Substitutions in a minibinder against an Acinetobacter PAAR domain

The binder covers a patch of strands and loops on a PAAR domain-containing protein from Acinetobacter, where hydrophobic side chains lie among charged ones. It is a 91-residue helical minibinder that meets this surface mainly through its first two helices. All structures and effects described here are computed, not measured.

Target: MSLPIIVEGDLTTTGGRLIPSQTARKSNGKNIIVLGDKFFCPICKKIGSTVQASSLQFCNSIGVVYHGCKVQCGCPGNHIVMSTQSVDLT

Starting binder: MKELIEFVRELREKLKKNSSLRIIILNIIYMIEQMGLDEEYKEIKEIFEYLYEKRYRIDDASKEEKKEVEKKMKEILEILEKVYEEEEANN

Co-folded model of the target and the binder:
């Protein structure tokens, strides 16, 4: 079972909205998210980034981020990105 | 707020290097929306709404329209720097 790819506007578990850095690959008309892409965390009020990505799929030689990949911001604990499409996976 | 000024400076560099306007628009509007700046500042709100409308249409826009969007992006970045300075002075 493969996990959905994260795209622009998808949220972290703390409510941060992912901001894309690449235009070369899109999913459903939205830019995909890669390793190192940024978001503003509304909880800790700091800019965070994606810190985990696929080792198998790349965009411009940068790993593609998928549902459940880890992010880092100023909040304590482990946080991840969530695909909007994951709402349909139940 | 210090992260805002770093973010603004990065976006200014992207504009100078002819990065995708769509990427820059998404960065600006997401940051403004998440921070609620469009609700606090009328001048920001006016430019935010203009850019928000353009966010997915800019890839197909004319050269003249793209130049106007670039102008608006430069204006909003200047306003954001000013907001940062005012908030630092009040704290």
């Amino acid at each position: 079972m493969s996990l959905p790819i994260i795209v622009e506007g998808d949220l972290t578990t703390t409510g941060g909205r992912l901001i894309p850095s690449q235009t070369a690959r899109k999913s459903n008309g939205k830019n995909i998210i890669v390793l190192g892409d940024k978001f503003f965390c509304p909880i800790c009020k700091k800019i965070g980034s994606t810190v985990q990505a696929s080792s198998l799929q790349f965009c411009n030689s940068i790993g593609v981020v998928y549902h459940g990949c880890k992010v880092q911001c100023g909040c304590p604990g482990n946080h991840i990105v969530m695909s909007t499409q994951s709402v349909d996976l139940t | 707020m210090k992260e805002l000024i770093e973010f603004v400076r990065e976006l200014r560099e992207k504009l100078k290097k002819n990065s995708s306007l769509r990427i820059i628009i998404l960065n600006i509007i997401y940051m403004i929306e998440q921070m609620g700046l469009d609700e606090e500042y009328k001048e920001i709100k006016e430019i935010f709404e203009y850019l928000y409308e353009k966010r997915y249409r800019i890839d197909d826009a004319s050269k003249e329209e793209k130049k106007e969007v670039e102008k608006k992006m430069k204006e909003i970045l200047e306003i954001l720097e000013k907001v940062y300075e005012e908030e630092e002075a009040n704290n």

Each design alters the working design, the best so far, and is compared with it. Substitutions always refer to the binder.

L4Y replaces a helix 1 leucine that has no steady contact with the target. In this variant, the binder's predicted hold is stronger. Y4 packs against the target's F40, K45 and I47 and hydrogen-bonds to the K45 backbone, probably because tyrosine reaches surface that leucine cannot. Nearby, the binder's F7 gains contact with target F40, while its M35 loses it. L4Y is carried forward.

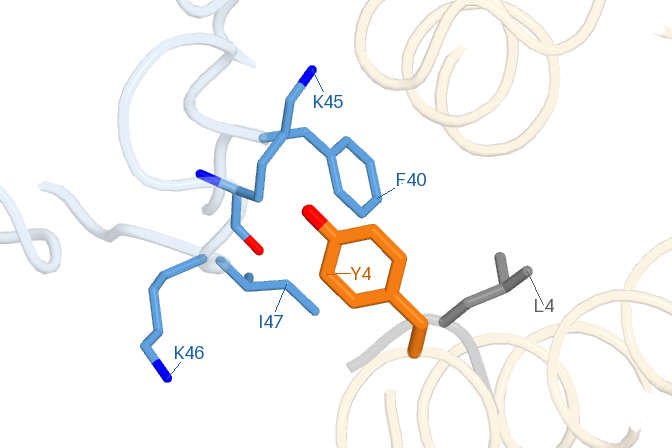
L4Y is shown with the old side chain gray, the new one orange and target F40, K45, K46 and I47 blue. These views use one predicted model apiece and draw its polar contacts as dashes; the text follows the consensus of the predictions, so the two can differ.

Consider Q34R+D59M. Q34, in helix 2, rests on target F40 and P42 and hydrogen-bonds to G15 and K45, while D59, in helix 3, grazes target K26. Predicted affinity is sharply lowered, and no reliable binding arrangement emerges. Arginine may crowd the site, though either substitution could be responsible.

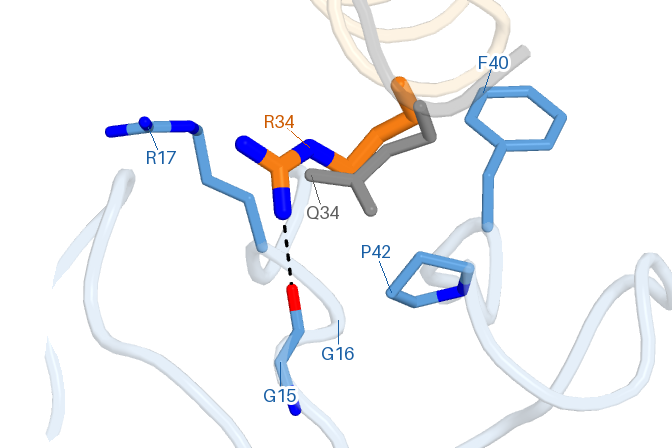
Q34R is shown with target G15, R17, F40 and P42.

L26M changes a helix 2 leucine lying against target E8 and P20. The variant is predicted to be about as effective a binder. Methionine keeps the same partners, suggesting that either hydrophobic chain fits. The working design retains leucine.

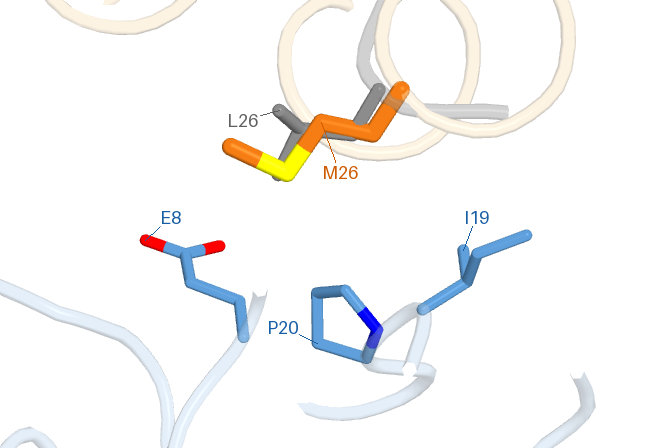
L26M is shown with target E8, I19 and P20.

E3K+D59E alters E3, which packs on target I47 and hydrogen-bonds to its backbone, and D59, at the fringe by target K26. Swapping these in is expected to leave a much weaker binder, and the model cannot place it with confidence. A positive charge near the target's K45 and K46 is a plausible cause, but is not isolated.

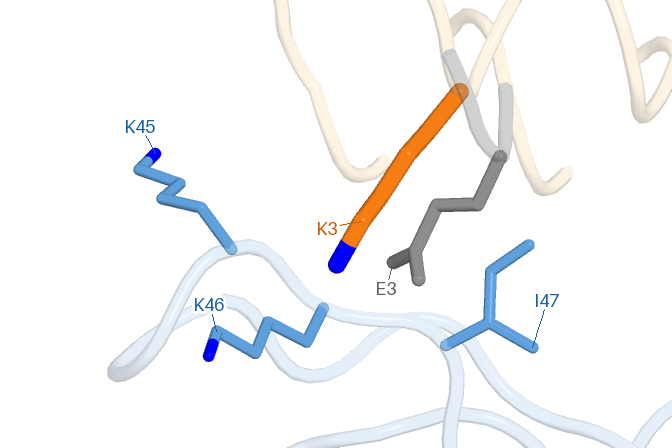
E3K is shown with target K45, K46 and I47.

Y30M removes a helix 2 ring that covers target G9, R17 and I19. Predicted affinity declines, and the binder's position becomes uncertain. A flat ring probably suits the surface over a glycine better than a flexible chain does.

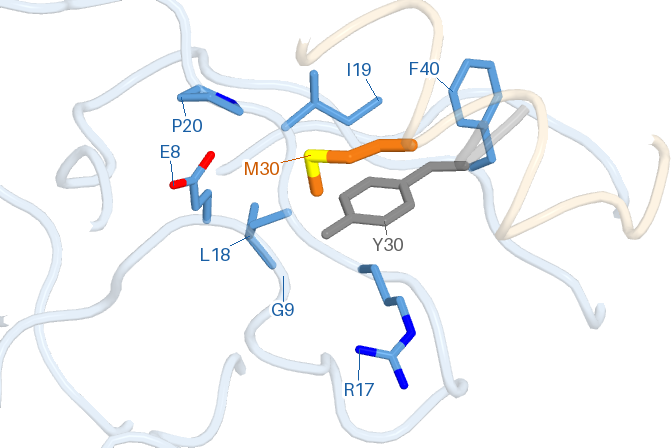
Y30M is shown with target G9, R17, I19 and their neighbors.

E33P+Y56H changes E33, which forms a salt bridge with target R17, and Y56, a helix 3 residue touching target E8 and K30. Computed binding drops, with no dependable model of the complex. Proline cannot form the salt bridge and tends to disrupt helices, but the smaller ring of histidine may also matter.

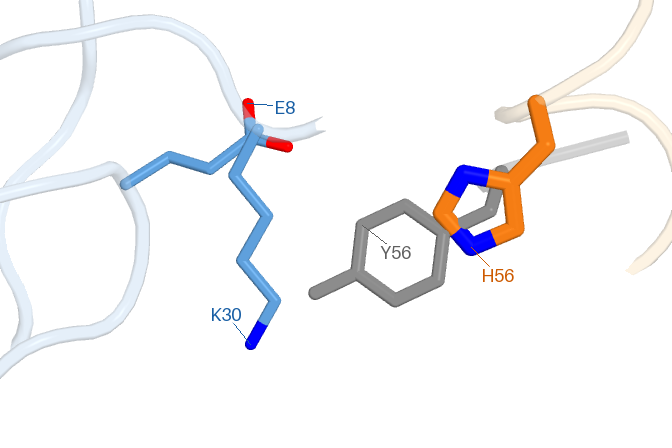
Y56H is shown with target E8 and K30.

F7Y+M35L alters F7, which sits on target F40 and I47, and M35, which touches target K45. The binder's modelled hold is stronger. Both new residues keep their predecessors' partners, so the contacts explain neither the gain nor which substitution supplies it. Both enter the working design.

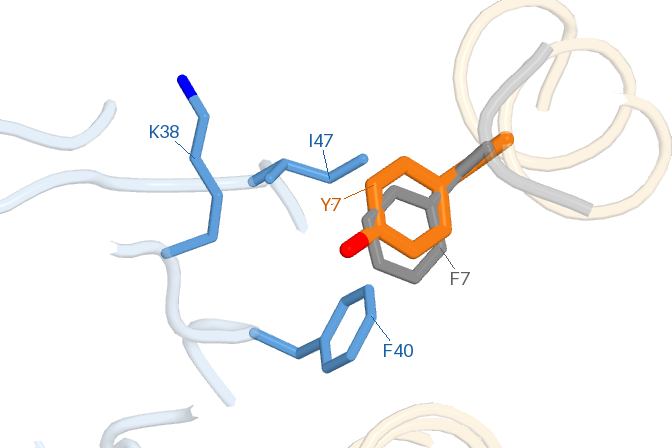
F7Y is shown with target K38, F40 and I47.

Consider L35D, at the leucine now resting against target K45. Predicted affinity is greatly lowered, and the complex is no longer confidently modelled. Although aspartate might seem a natural partner for lysine, this position probably needs to meet the hydrocarbon stem of K45, as leucine and methionine can.

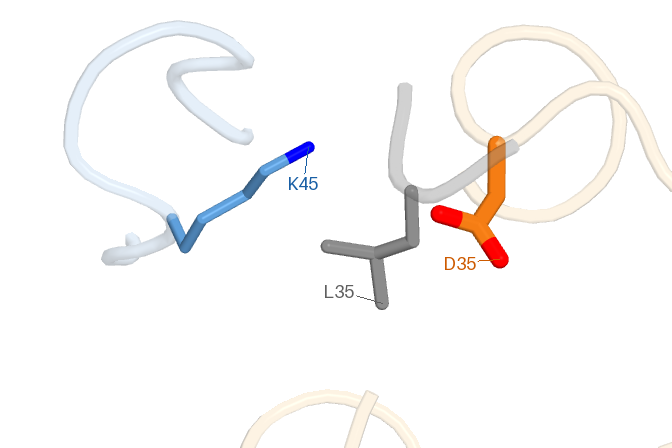
L35D is shown with target K45.

E3N shortens and neutralizes the glutamate that packs on and hydrogen-bonds to target I47. The variant is predicted to be a weaker binder. N3 only brushes I47, and the binder's Y4 loses its packing against target F40, K45 and I47. Glutamate may therefore help seat this whole end of helix 1.

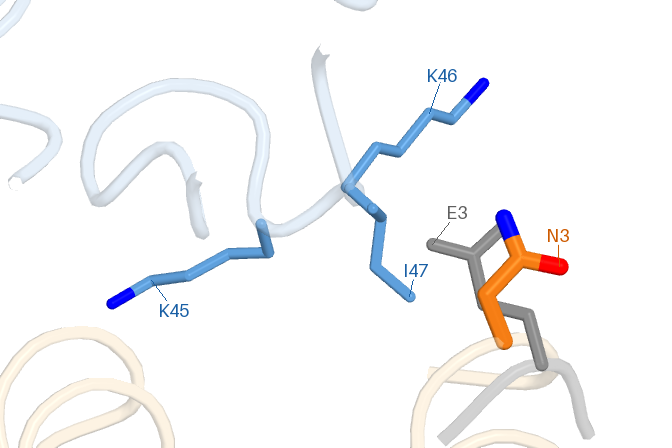
E3N is shown with target K45, K46 and I47.

Y7W enlarges the ring lying on target F40 and I47. Swapping it in is expected to leave a far weaker binder, and no convincing complex forms in the model. Since phenylalanine and tyrosine both fit, the double ring is probably too bulky.

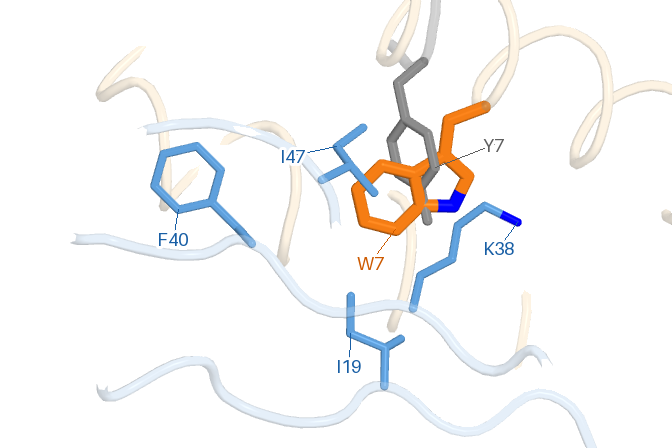
Y7W is shown with target I19, K38, F40 and I47.

E3Y+Y4R replaces both E3, on target I47, and Y4, on target F40, K45 and I47. Predicted affinity declines steeply, and the binder's placement is unresolved. The pair removes an acid and adds a positive charge near target lysines, which may be unfavorable, though the two effects cannot be separated.

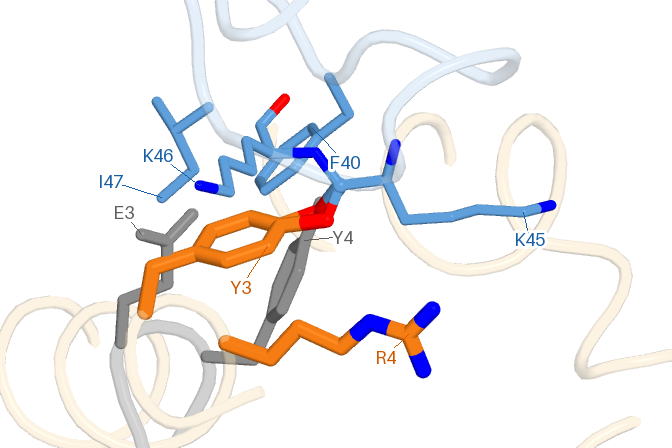
E3Y+Y4R is shown with target F40, K45, K46 and I47.

E3R+L26A changes the glutamate on target I47 and the leucine on target E8 and P20. Computed binding drops sharply, again without a trustworthy arrangement. Arginine may be repelled by the target's lysines, alanine may leave a gap, or both.

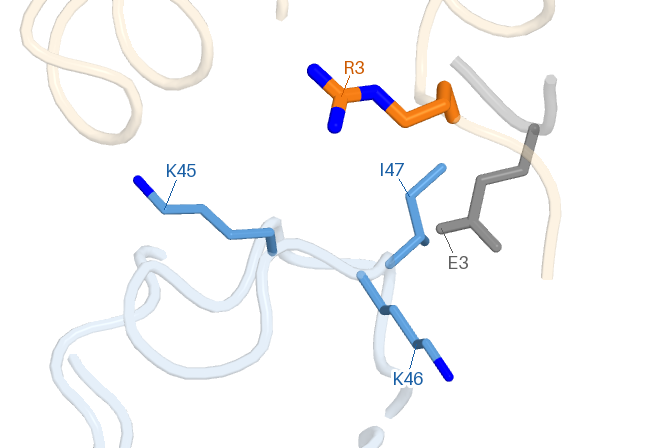
E3R is shown with target K45, K46 and I47.

N27Q+Y56K alters N27, which lies against target I19 in the middle of helix 2, and Y56, which touches target K30. The binder's predicted hold is weaker. Q27 still reaches I19, but K56 has no lasting contact. Exchanging a ring for a like charge beside K30 could explain this, although the longer glutamine may contribute.

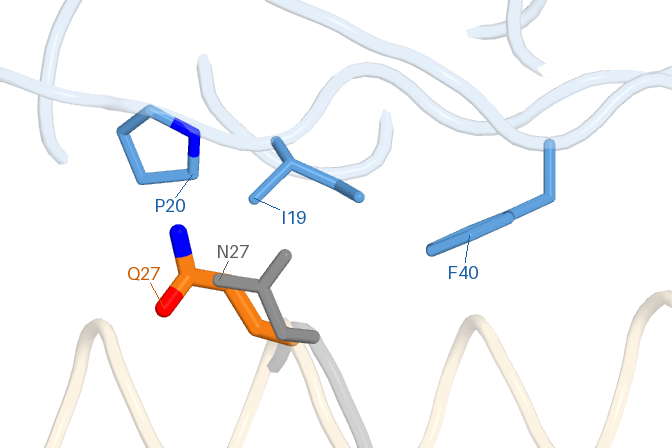
N27Q is shown with target I19, P20 and F40.

Consider Y7R, again at the ring on target F40 and I47. Predicted affinity is much lowered, and the model finds no settled way to dock the binder. A charged, flexible side chain is probably a poor match for these hydrophobic partners.

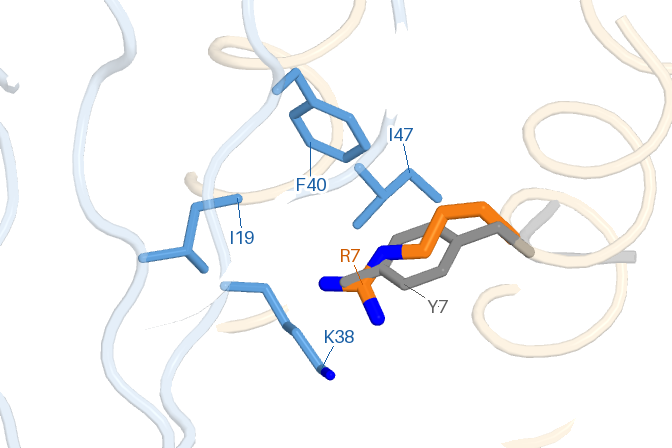
Y7R, laid onto the earlier design's pose, is shown with target I19, K38, F40 and I47.

Q34A trims the glutamine that rests on target F40 and P42 and whose backbone hydrogen-bonds to target K45. The variant is predicted to be a far stronger binder. Alanine preserves these contacts, so they do not account for the gain. It may fit a tight space more easily, and it also favors helix formation. Q34A joins the working design.

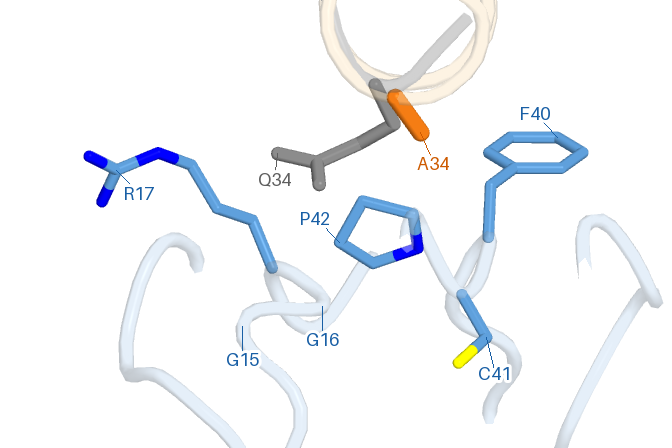
Q34A is shown with target G15, R17, F40 and P42.

E6D+R22Y changes E6, a helix 1 residue with no steady target contact, and R22, a helix 2 residue that forms a salt bridge with target E8 and hydrogen-bonds to the G29 backbone. Swapping these in is expected to leave a much weaker binder. D6 stays clear of the target, while Y22 packs on and hydrogen-bonds to E8. The binder's Y4 gains a bond to the target's K46 backbone, but this apparently cannot offset the changes, which include losing the charge pair.

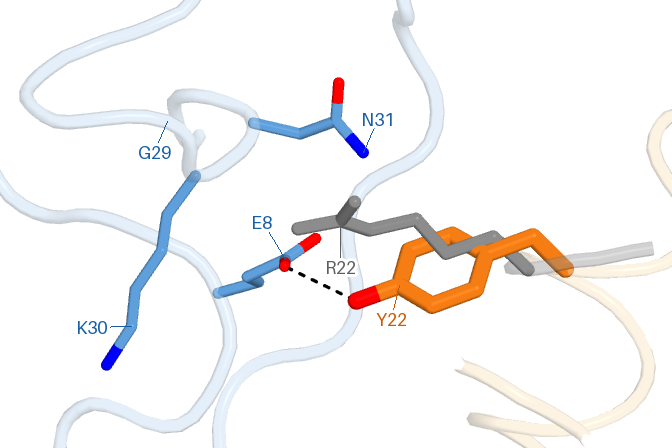
R22Y, from E6D+R22Y, is shown with target E8, G29, K30 and N31.

R22Y alone replaces the same arginine that links target E8 and G29. Predicted affinity declines. Tyrosine again meets E8, but without the salt bridge or the bond to G29, which likely explains the loss. The larger decline in the pair suggests an added cost from E6D, perhaps because aspartate suits helices poorly.

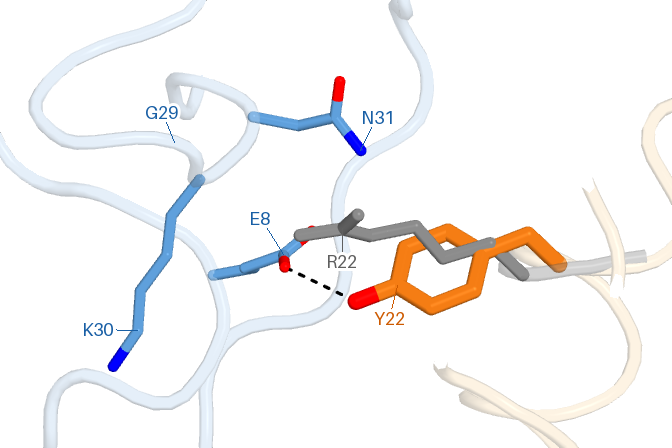
R22Y is shown with target E8, G29, K30 and N31.

The best design overall is L4Y+F7Y+Q34A+M35L. It is predicted to bind far more strongly than the starting binder, and its interface is modelled with confidence.

Final binder: MKEYIEYVRELREKLKKNSSLRIIILNIIYMIEALGLDEEYKEIKEIFEYLYEKRYRIDDASKEEKKEVEKKMKEILEILEKVYEEEEANN

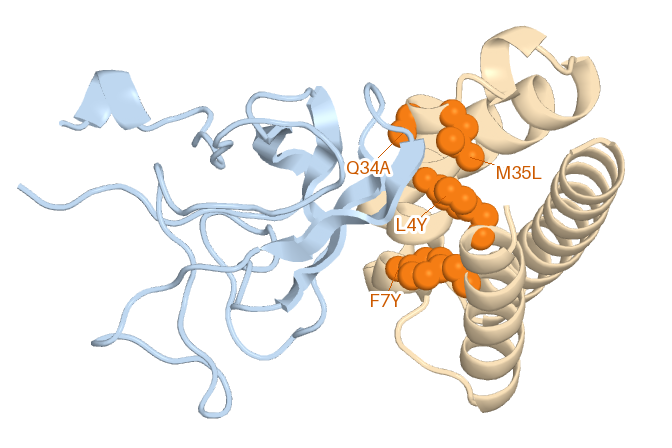
The final complex is shown with the target pale blue, the binder pale orange and the side chains that differ from the start as orange spheres.

The predictions favor a binder that covers the target's F40, K45 and I47 with tyrosine at position 4 and a single aromatic ring at 7, supported by glutamate at 3. They favor alanine at 34, against target F40 and P42, and a hydrophobic chain at 35, along target K45. Elsewhere they favor tyrosine at 30 over target G9, R17 and I19, leucine or methionine at 26, and arginine at 22 to pair with target E8. The binder's N27, E33 and Y56 also line the interface and seem worth keeping, although they are changed only in pairs.

The predictions disfavor tryptophan or arginine at 7, aspartate at 35, asparagine at 3, methionine at 30 and tyrosine at 22. With less certainty, because the evidence comes from paired substitutions, they also argue against positive charges near the target's lysines, arginine at 34 and proline within helix 2.